The target is a two-component system response regulator from a Verrucomicrobiota bacterium.

Target sequence: MAPKILVADDQLHMLRFMQHELEREGYQLLQARNGHEVVEMGLRERPDLMTLDILMPGMDGLAALRRLKREQNTRSIPVIVLTSSPHEVMRQEAEFSGANLILTKPFSPTLLRKEVRRLVSKGRPDGTQPVHCS

Starting minibinder: MSKEELREDIESMIEFAEEILKTAKSEKYKKALIKIIDILENQPLSKSELKAAEIYMFNLIGEMDEDYEKEEEKRQ

Folding the sequences together gives this model.
Amino acid sequence: MAPKILVADDQLHMLRFMQHELEREGYQLLQARNGHEVVEMGLRERPDLMTLDILMPGMDGLAALRRLKREQNTRSIPVIVLTSSPHEVMRQEAEFSGANLILTKPFSPTLLRKEVRRLVSKGRPDGTQPVHCS
Amino acid sequence: MSKEELREDIESMIEFAEEILKTAKSEKYKKALIKIIDILENQPLSKSELKAAEIYMFNLIGEMDEDYEKEEEKRQ
């Protein structure tokens, strides 16, 4: 079956862009617009990879990331954090919370596709340092 | 970033803009999308110029989506 990717962003245009870029790679896409949906869908669907915007309304993306990383069944899911903020504190918080890669918006679609392929193909990547790219 | 990767990014943005254009309803947004597609197709953009074009395009599409959501709410 095609790998399942959960894409999370409160902005519809970002979800449309992510879907456009990742469906062409053959992935099954799930969409979340807030942190509560990320947690609920992450636990239920157990996607093969997640992308999270950390500045979503309600439960923010970092809170959702920390929640899923506490759970044995979801802690191994690779996570790409997307952020409009390049601040070092935000990057460090995402890394500390378990992000595998951090991308600053606007990011390279080619880099996104390459990193999603890499993280999904490893299946259960842990122990690699998150990479900050823009 | 290689020159090939930059070209691939430009092509990705063109394809996305073309997809959005298919669903654009107002002439204001159609004209703006056509203009950005022309820029992406006809200029050898640097990485920084592509990032600027991406910011402009995502802001435009965000405005378009907000307008459509407001119109949808009025119909409810």

All structures and binding effects here are predictions from computer-modelled interfaces, not measurements.

The starting design is our template, and the first trial puts alanine in place of its Lys74, a helix 3 residue with no lasting contact with the target. Swap it in and the binder is predicted to bind much like the template. Alanine makes no contact either, so there is probably little to gain or lose here. Lys74 stays.

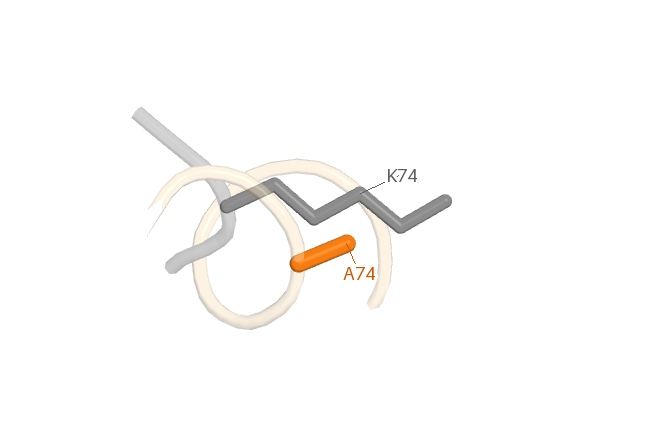
Alanine in place of Lys74, with no target residue near enough to draw; close-ups show old side chains in gray, new ones in orange and target residues in blue. The close-ups each come from a single predicted structure, whose polar contacts are dashed; a bond that most other predictions lack is treated as absent in the text.

Trial 2 puts leucine in place of Asp9 and tryptophan in place of Phe58. On helix 1, Asp9 hydrogen-bonds to the target's Ser108 and Thr110, including the Thr110 backbone, and rests against Pro109. On helix 3, Phe58 lies against the target's His13, Met14 and Phe17. Together, the mutations strongly disfavor predicted binding. Trp58 keeps the same partners, while Leu9 touches the target's Phe17 and Pro109 but cannot hydrogen-bond through its side chain. That loss is a likely cause, though the larger ring may contribute.

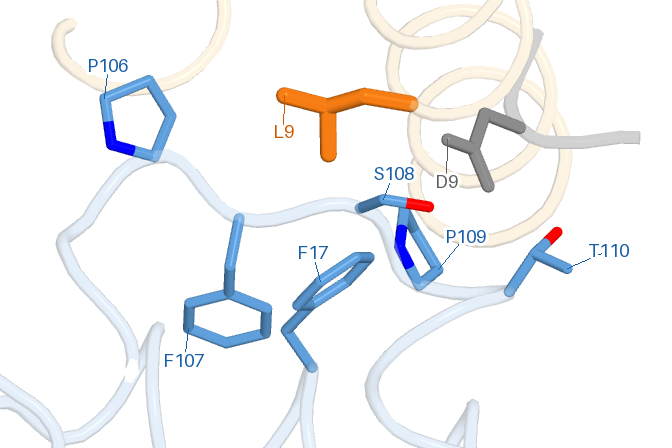
Leucine in place of Asp9, with target Phe17 and Pro106 through Thr110.

Trial 3 pairs leucine in place of Asp9 with serine in place of Glu5, which forms a salt bridge with the target's Lys114. This form is predicted to perform far worse than the template. The model cannot place it reliably on the target, plausibly because two neighboring polar anchors go at once.

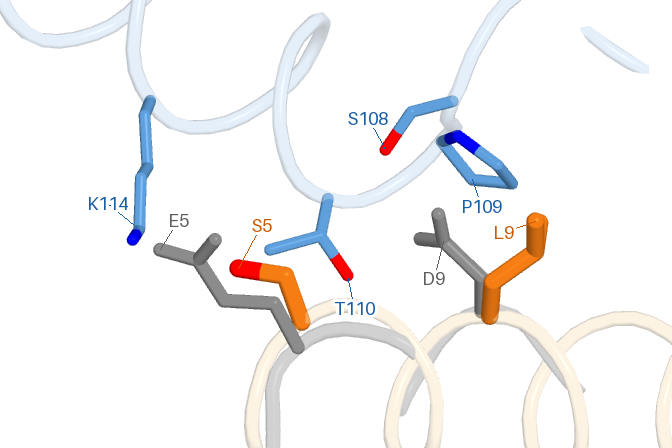
Leucine in place of Asp9 and serine in place of Glu5, overlaid on the template's pose, with target Ser108, Pro109, Thr110 and Lys114.

Trial 4 tries proline in place of Lys47, which makes no persistent target contact. The predicted effect on binding is negligible. Proline also stays clear of the target, although the binder's Asp65 loses touch with target Leu12. Position 47 is near the start of helix 3, where proline is often tolerated. The template is unchanged.

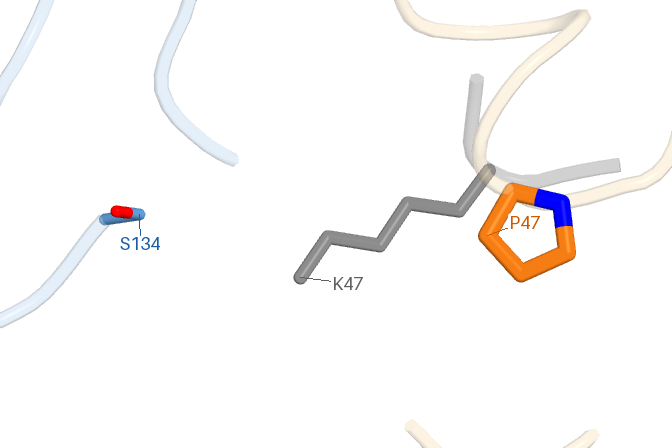
Proline in place of Lys47, with target Ser134.

Trial 5 brings leucine in place of Glu8, which only grazes the target's Thr110, and phenylalanine in place of Glu15, which forms a salt bridge with the target's Arg24. Predicted affinity falls. Leu8 still just brushes Thr110, while Phe15 trades the salt bridge for contact with target His20, and the binder's Phe16 slips off target Arg16 and His20. Removing two acidic residues may suit this arginine-rich surface poorly.

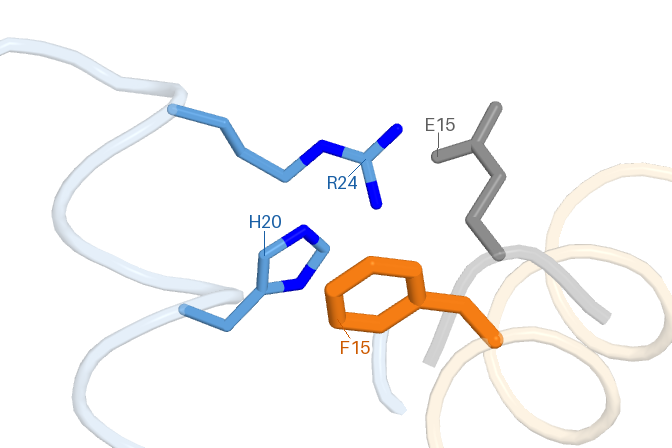
Phenylalanine in place of Glu15, with target His20 and Arg24.

In trial 6, phenylalanine goes in place of Glu54, which sits on helix 3 against the target's loop residue Pro106. This pushes predicted binding sharply downward. The ring spreads across target Pro106, Phe107 and Ser108, but the binder's Lys51 and Ile55 lose Pro106, and its Phe58 leaves target His13. The extra bulk seems to displace the helix.

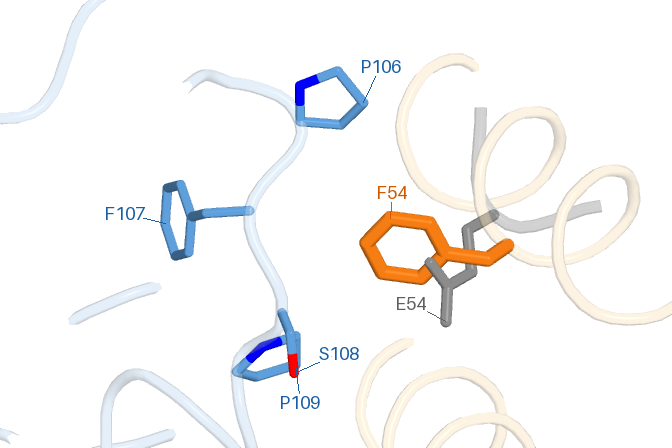
Phenylalanine in place of Glu54, with the old binder overlaid on the new pose beside target Pro106 through Pro109.

Trial 7 tests phenylalanine in place of Glu15 alone, again removing the salt bridge to target Arg24. The binder ends up with about the template's predicted affinity. The pose shifts, Phe15 meets target His20, and the binder's Glu8 gains a salt bridge with target Arg113. That may compensate, and Leu8 could not have done the same in trial 5. The mutation is not kept.

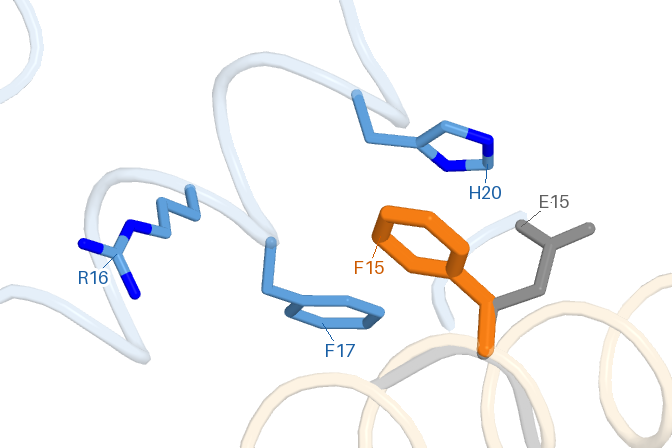
Phenylalanine in place of Glu15, with the old binder overlaid on the new pose beside target Arg16, Phe17 and His20.

Trial 8 puts glutamine in place of Glu54, the neighbor of target Pro106. The mutation favors binding in the model. Gln54 keeps that contact and adds a hydrogen bond to the backbone of target Phe107. Glutamine is about the size of glutamate, but its amide can donate a hydrogen bond, which likely lets it engage the loop without crowding it. This design becomes the template.

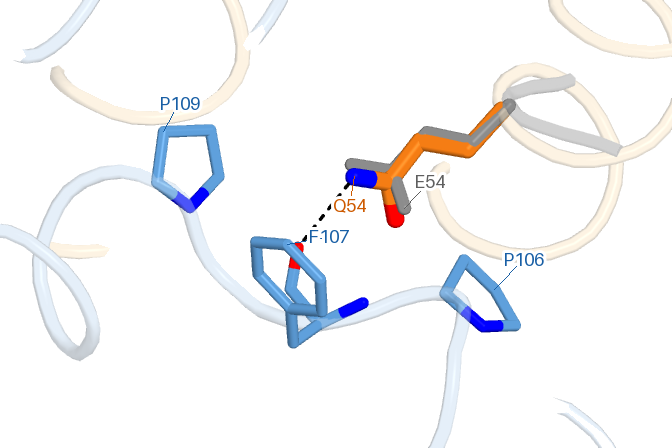
Glutamine in place of Glu54, with target Pro106, Phe107 and Pro109.

Trial 9 uses glutamate in place of Ile20, a helix 1 residue in glancing contact with target Arg16. This form is predicted to perform worse than the template. Glu20 does form a salt bridge with Arg16, but Gln54 loses its backbone hydrogen bond, and the binder's Met13 and Phe58 lose target Phe17 and His13, respectively. The new pairing apparently costs too much elsewhere.

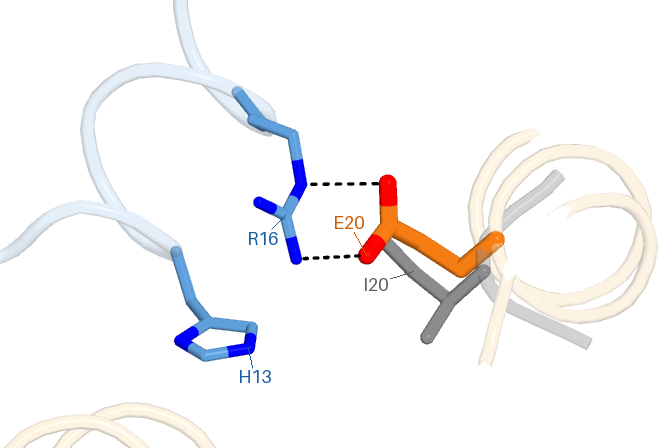
Glutamate in place of Ile20, with target His13 and Arg16.

Trial 10 combines leucine in place of Phe16 with asparagine in place of Asp65. Phe16 lies against the target's Arg16, Phe17 and His20, while Asp65 touches target Leu12, hydrogen-bonds to the His13 backbone and pairs with Arg16. The effect is a large drop in predicted binding. Leu16 retains only Phe17, and the neutral Asn65 moves to target Gln11 and Leu12. Both let go of Arg16, so either could be responsible.

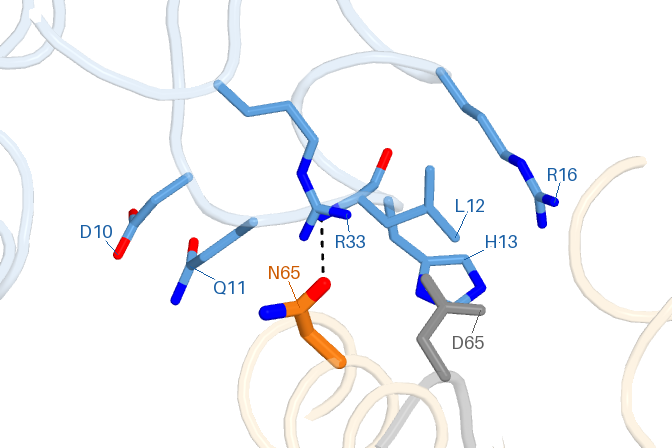
Asparagine in place of Asp65, with target Asp10 through His13, Arg16 and Arg33.

Trial 11 puts aspartate in place of Glu5, which touches target Thr110 and pairs with Lys114, and leucine in place of Lys25, a loop residue with no regular target contact. Computed affinity is greatly diminished, and no dependable binding pose emerges. Aspartate may be too short to reach the lysine, or leucine may disturb the binder's loop.

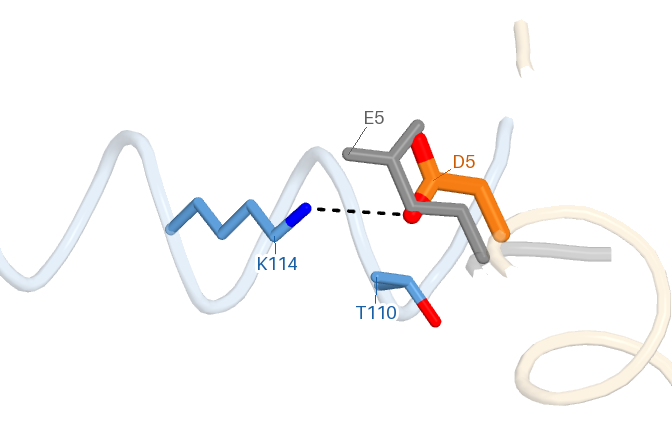
Aspartate in place of Glu5, with target Thr110 and Lys114.

Trial 12 combines glutamate in place of Ile20, at the edge of target Arg16, with leucine in place of Ile61, which rests against target His13. The pair moves predicted binding upward. Glu20 again forms its salt bridge and Leu61 keeps His13, this time without the losses seen in trial 9. Perhaps leucine's different branching lets the helices accommodate the bridge, although Leu61 is not tested alone. Both mutations join the template.

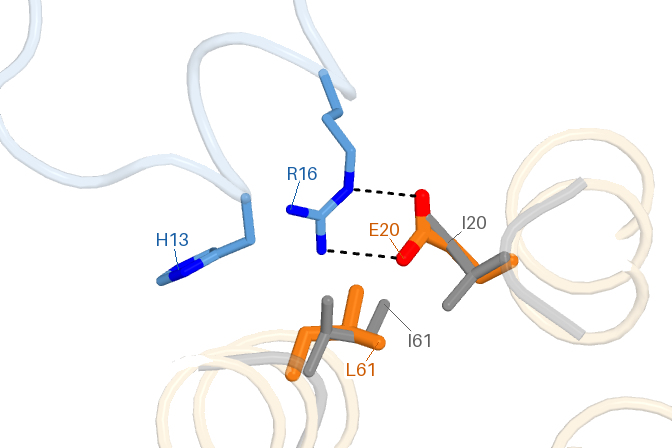
Leucine in place of Ile61 and glutamate in place of Ile20, with target His13 and Arg16.

Trial 13 has valine in place of Asp9 and asparagine in place of Asp65, altering the hydrogen-bond partner of target Ser108 and Thr110 and a salt-bridge partner of target Arg16. The result is a much weaker predicted binder, with no trustworthy pose. Losing a carboxylate at each end of the interface is the probable reason.

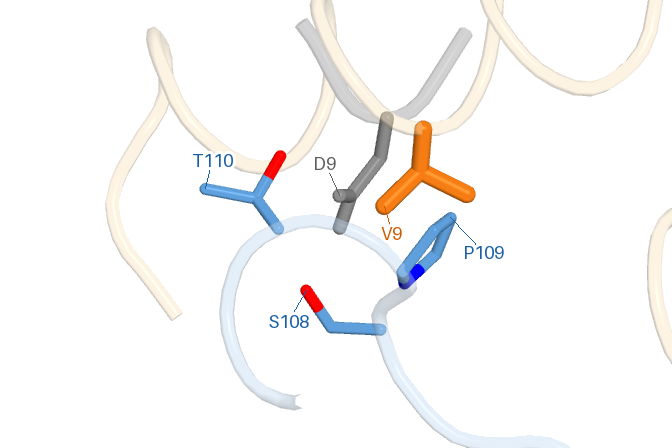
Valine in place of Asp9, overlaid on the template's pose, with target Ser108, Pro109 and Thr110.

Trial 14 puts arginine in place of Gln54, which touches target Pro106 and bonds to the Phe107 backbone. This strongly disfavors modelled binding. Arg54 reaches target Pro106 and Ser108 but lacks the hydrogen bond, and the binder's Ser12 loses target Pro109 and Arg113. Like phenylalanine, arginine may be too large here.

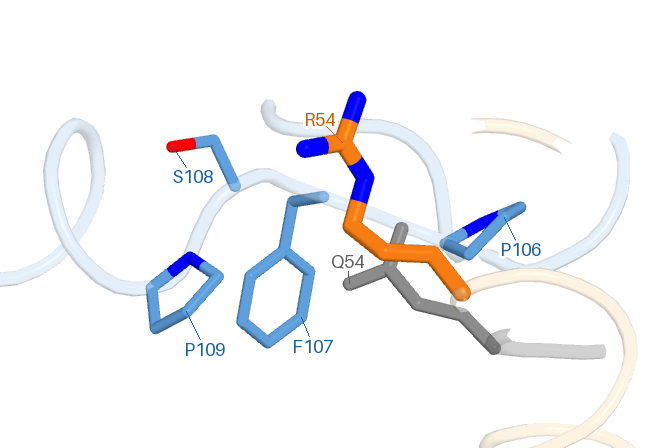
Arginine in place of Gln54, with target Pro106 through Pro109.

Trial 15 tries threonine in place of Asp9, the partner of target Ser108 and Thr110, and arginine in place of Lys51, which leans on target Pro106. The variant performs worse than the template in the prediction. Arg51 keeps Pro106, but Thr9 touches only target Pro109. The lost hydrogen bonds suggest that a hydroxyl is a poor stand-in for the carboxylate.

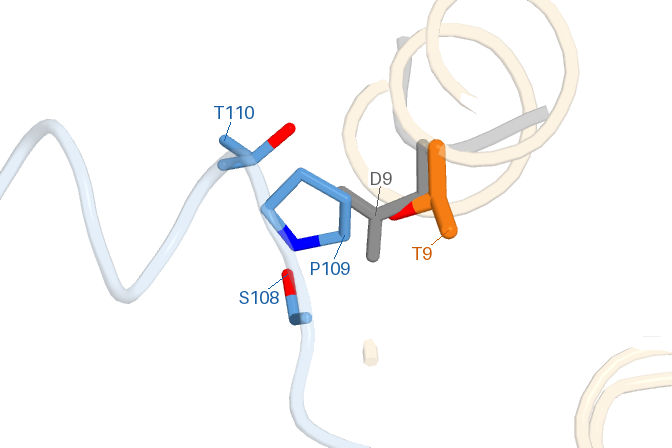
Threonine in place of Asp9, with target Ser108, Pro109 and Thr110.

Trial 16 places alanine at two helix 3 sites: in place of Gly62, which skims target His13, and in place of Glu71, which has no stable target contact. Predicted binding is reduced. Ala62 just brushes target Gln11 and Ala71 makes no contact, yet the binder's Ser12 and Met13 lose partners on the target. The local contacts do not explain this well.

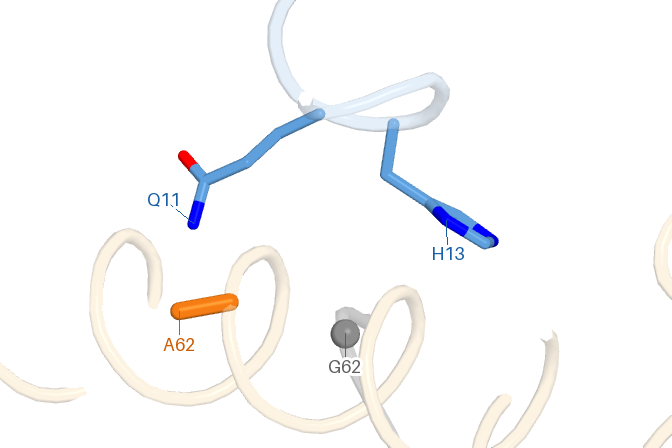
Alanine in place of Gly62, with target Gln11 and His13.

Trial 17 puts tyrosine in place of Phe16, which spans target Arg16, Phe17 and His20, and glycine in place of Glu19, which also touches His20. Predicted affinity declines. Tyr16 gains a hydrogen bond to the target's His13 backbone but gives up Arg16, and Gly19 loses its hold on His20. Glycine may also loosen helix 1, so the cost cannot be assigned to one mutation.

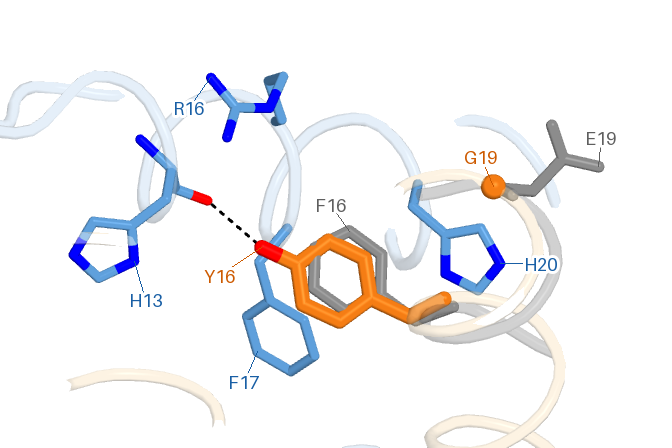
Tyrosine in place of Phe16 and glycine in place of Glu19, with target His13, Arg16, Phe17 and His20.

Trial 18 has asparagine in place of Ser12 and threonine in place of Glu15. Ser12 touches target Pro109 and hydrogen-bonds to Arg24 and Arg113, while Glu15 pairs with Arg24. The mutations drive predicted binding steeply downward. Asn12 keeps Arg24 but swaps its other partners for target Glu21, and Thr15 bonds to target His20 instead. Since trial 7 tolerated losing Glu15, position 12 is a suspect, though it is not isolated.

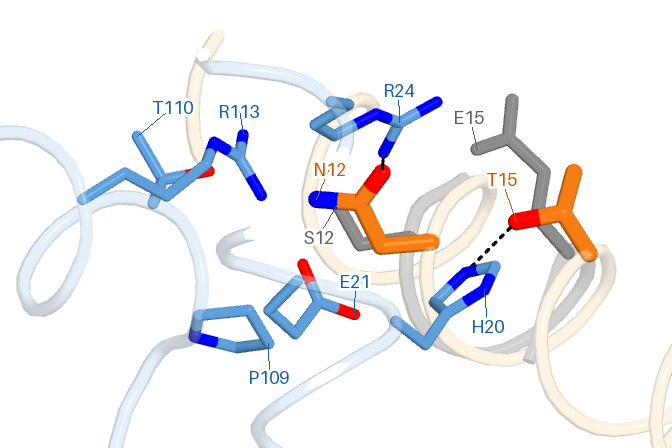
Asparagine in place of Ser12 and threonine in place of Glu15, with target His20, Glu21, Arg24, Pro109, Thr110 and Arg113.

The best design is the template from trial 12, carrying Glu20, Gln54 and Leu61. It has a confidently modelled interface and is predicted to bind far better than the starting design.

Final sequence: MSKEELREDIESMIEFAEEELKTAKSEKYKKALIKIIDILENQPLSKSELKAAQIYMFNLLGEMDEDYEKEEEKRQ

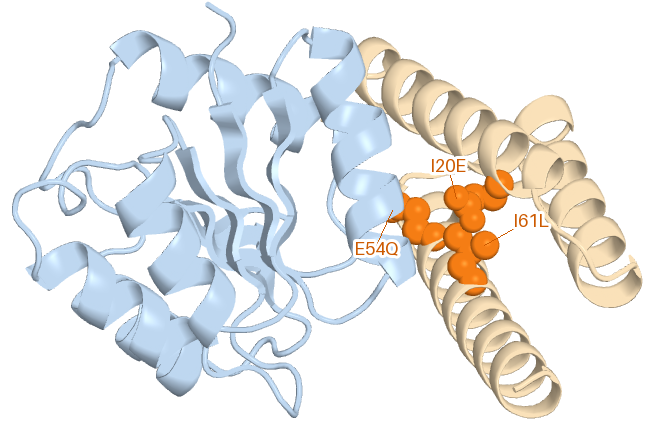
The final complex, with the target in pale blue, the binder in pale orange and side chains that differ from the start as orange spheres.

For this target, the predictions favor a hydrophobic center bordered by well-fitted polar groups. The binder's Met13, Phe16, Phe58 and Leu61 cover the target's helical patch of His13, Met14, Phe17 and His20. Acidic residues face its arginines: Glu15 meets Arg24, while Asp65 and Glu20 meet Arg16, with Glu20 helping only alongside Leu61. On the other side, binder Asp9 bonds to target Ser108 and Thr110, and the small Ser12 fits against target Pro109 while bonding to Arg24 and Arg113. Binder position 54 does best with a medium-sized amide that reaches the target's Phe107 backbone, while Lys51 and Ile55 rest against Pro106.

The predictions argue against bulky side chains at binder position 54. Every variant that replaces Asp9, Phe16, Asp65 or Glu5 also fares worse, though each carries a second mutation and Glu5 is not among the final contacts. Above all, they discourage gaining one contact at the price of shifting the helices off the contacts they already have.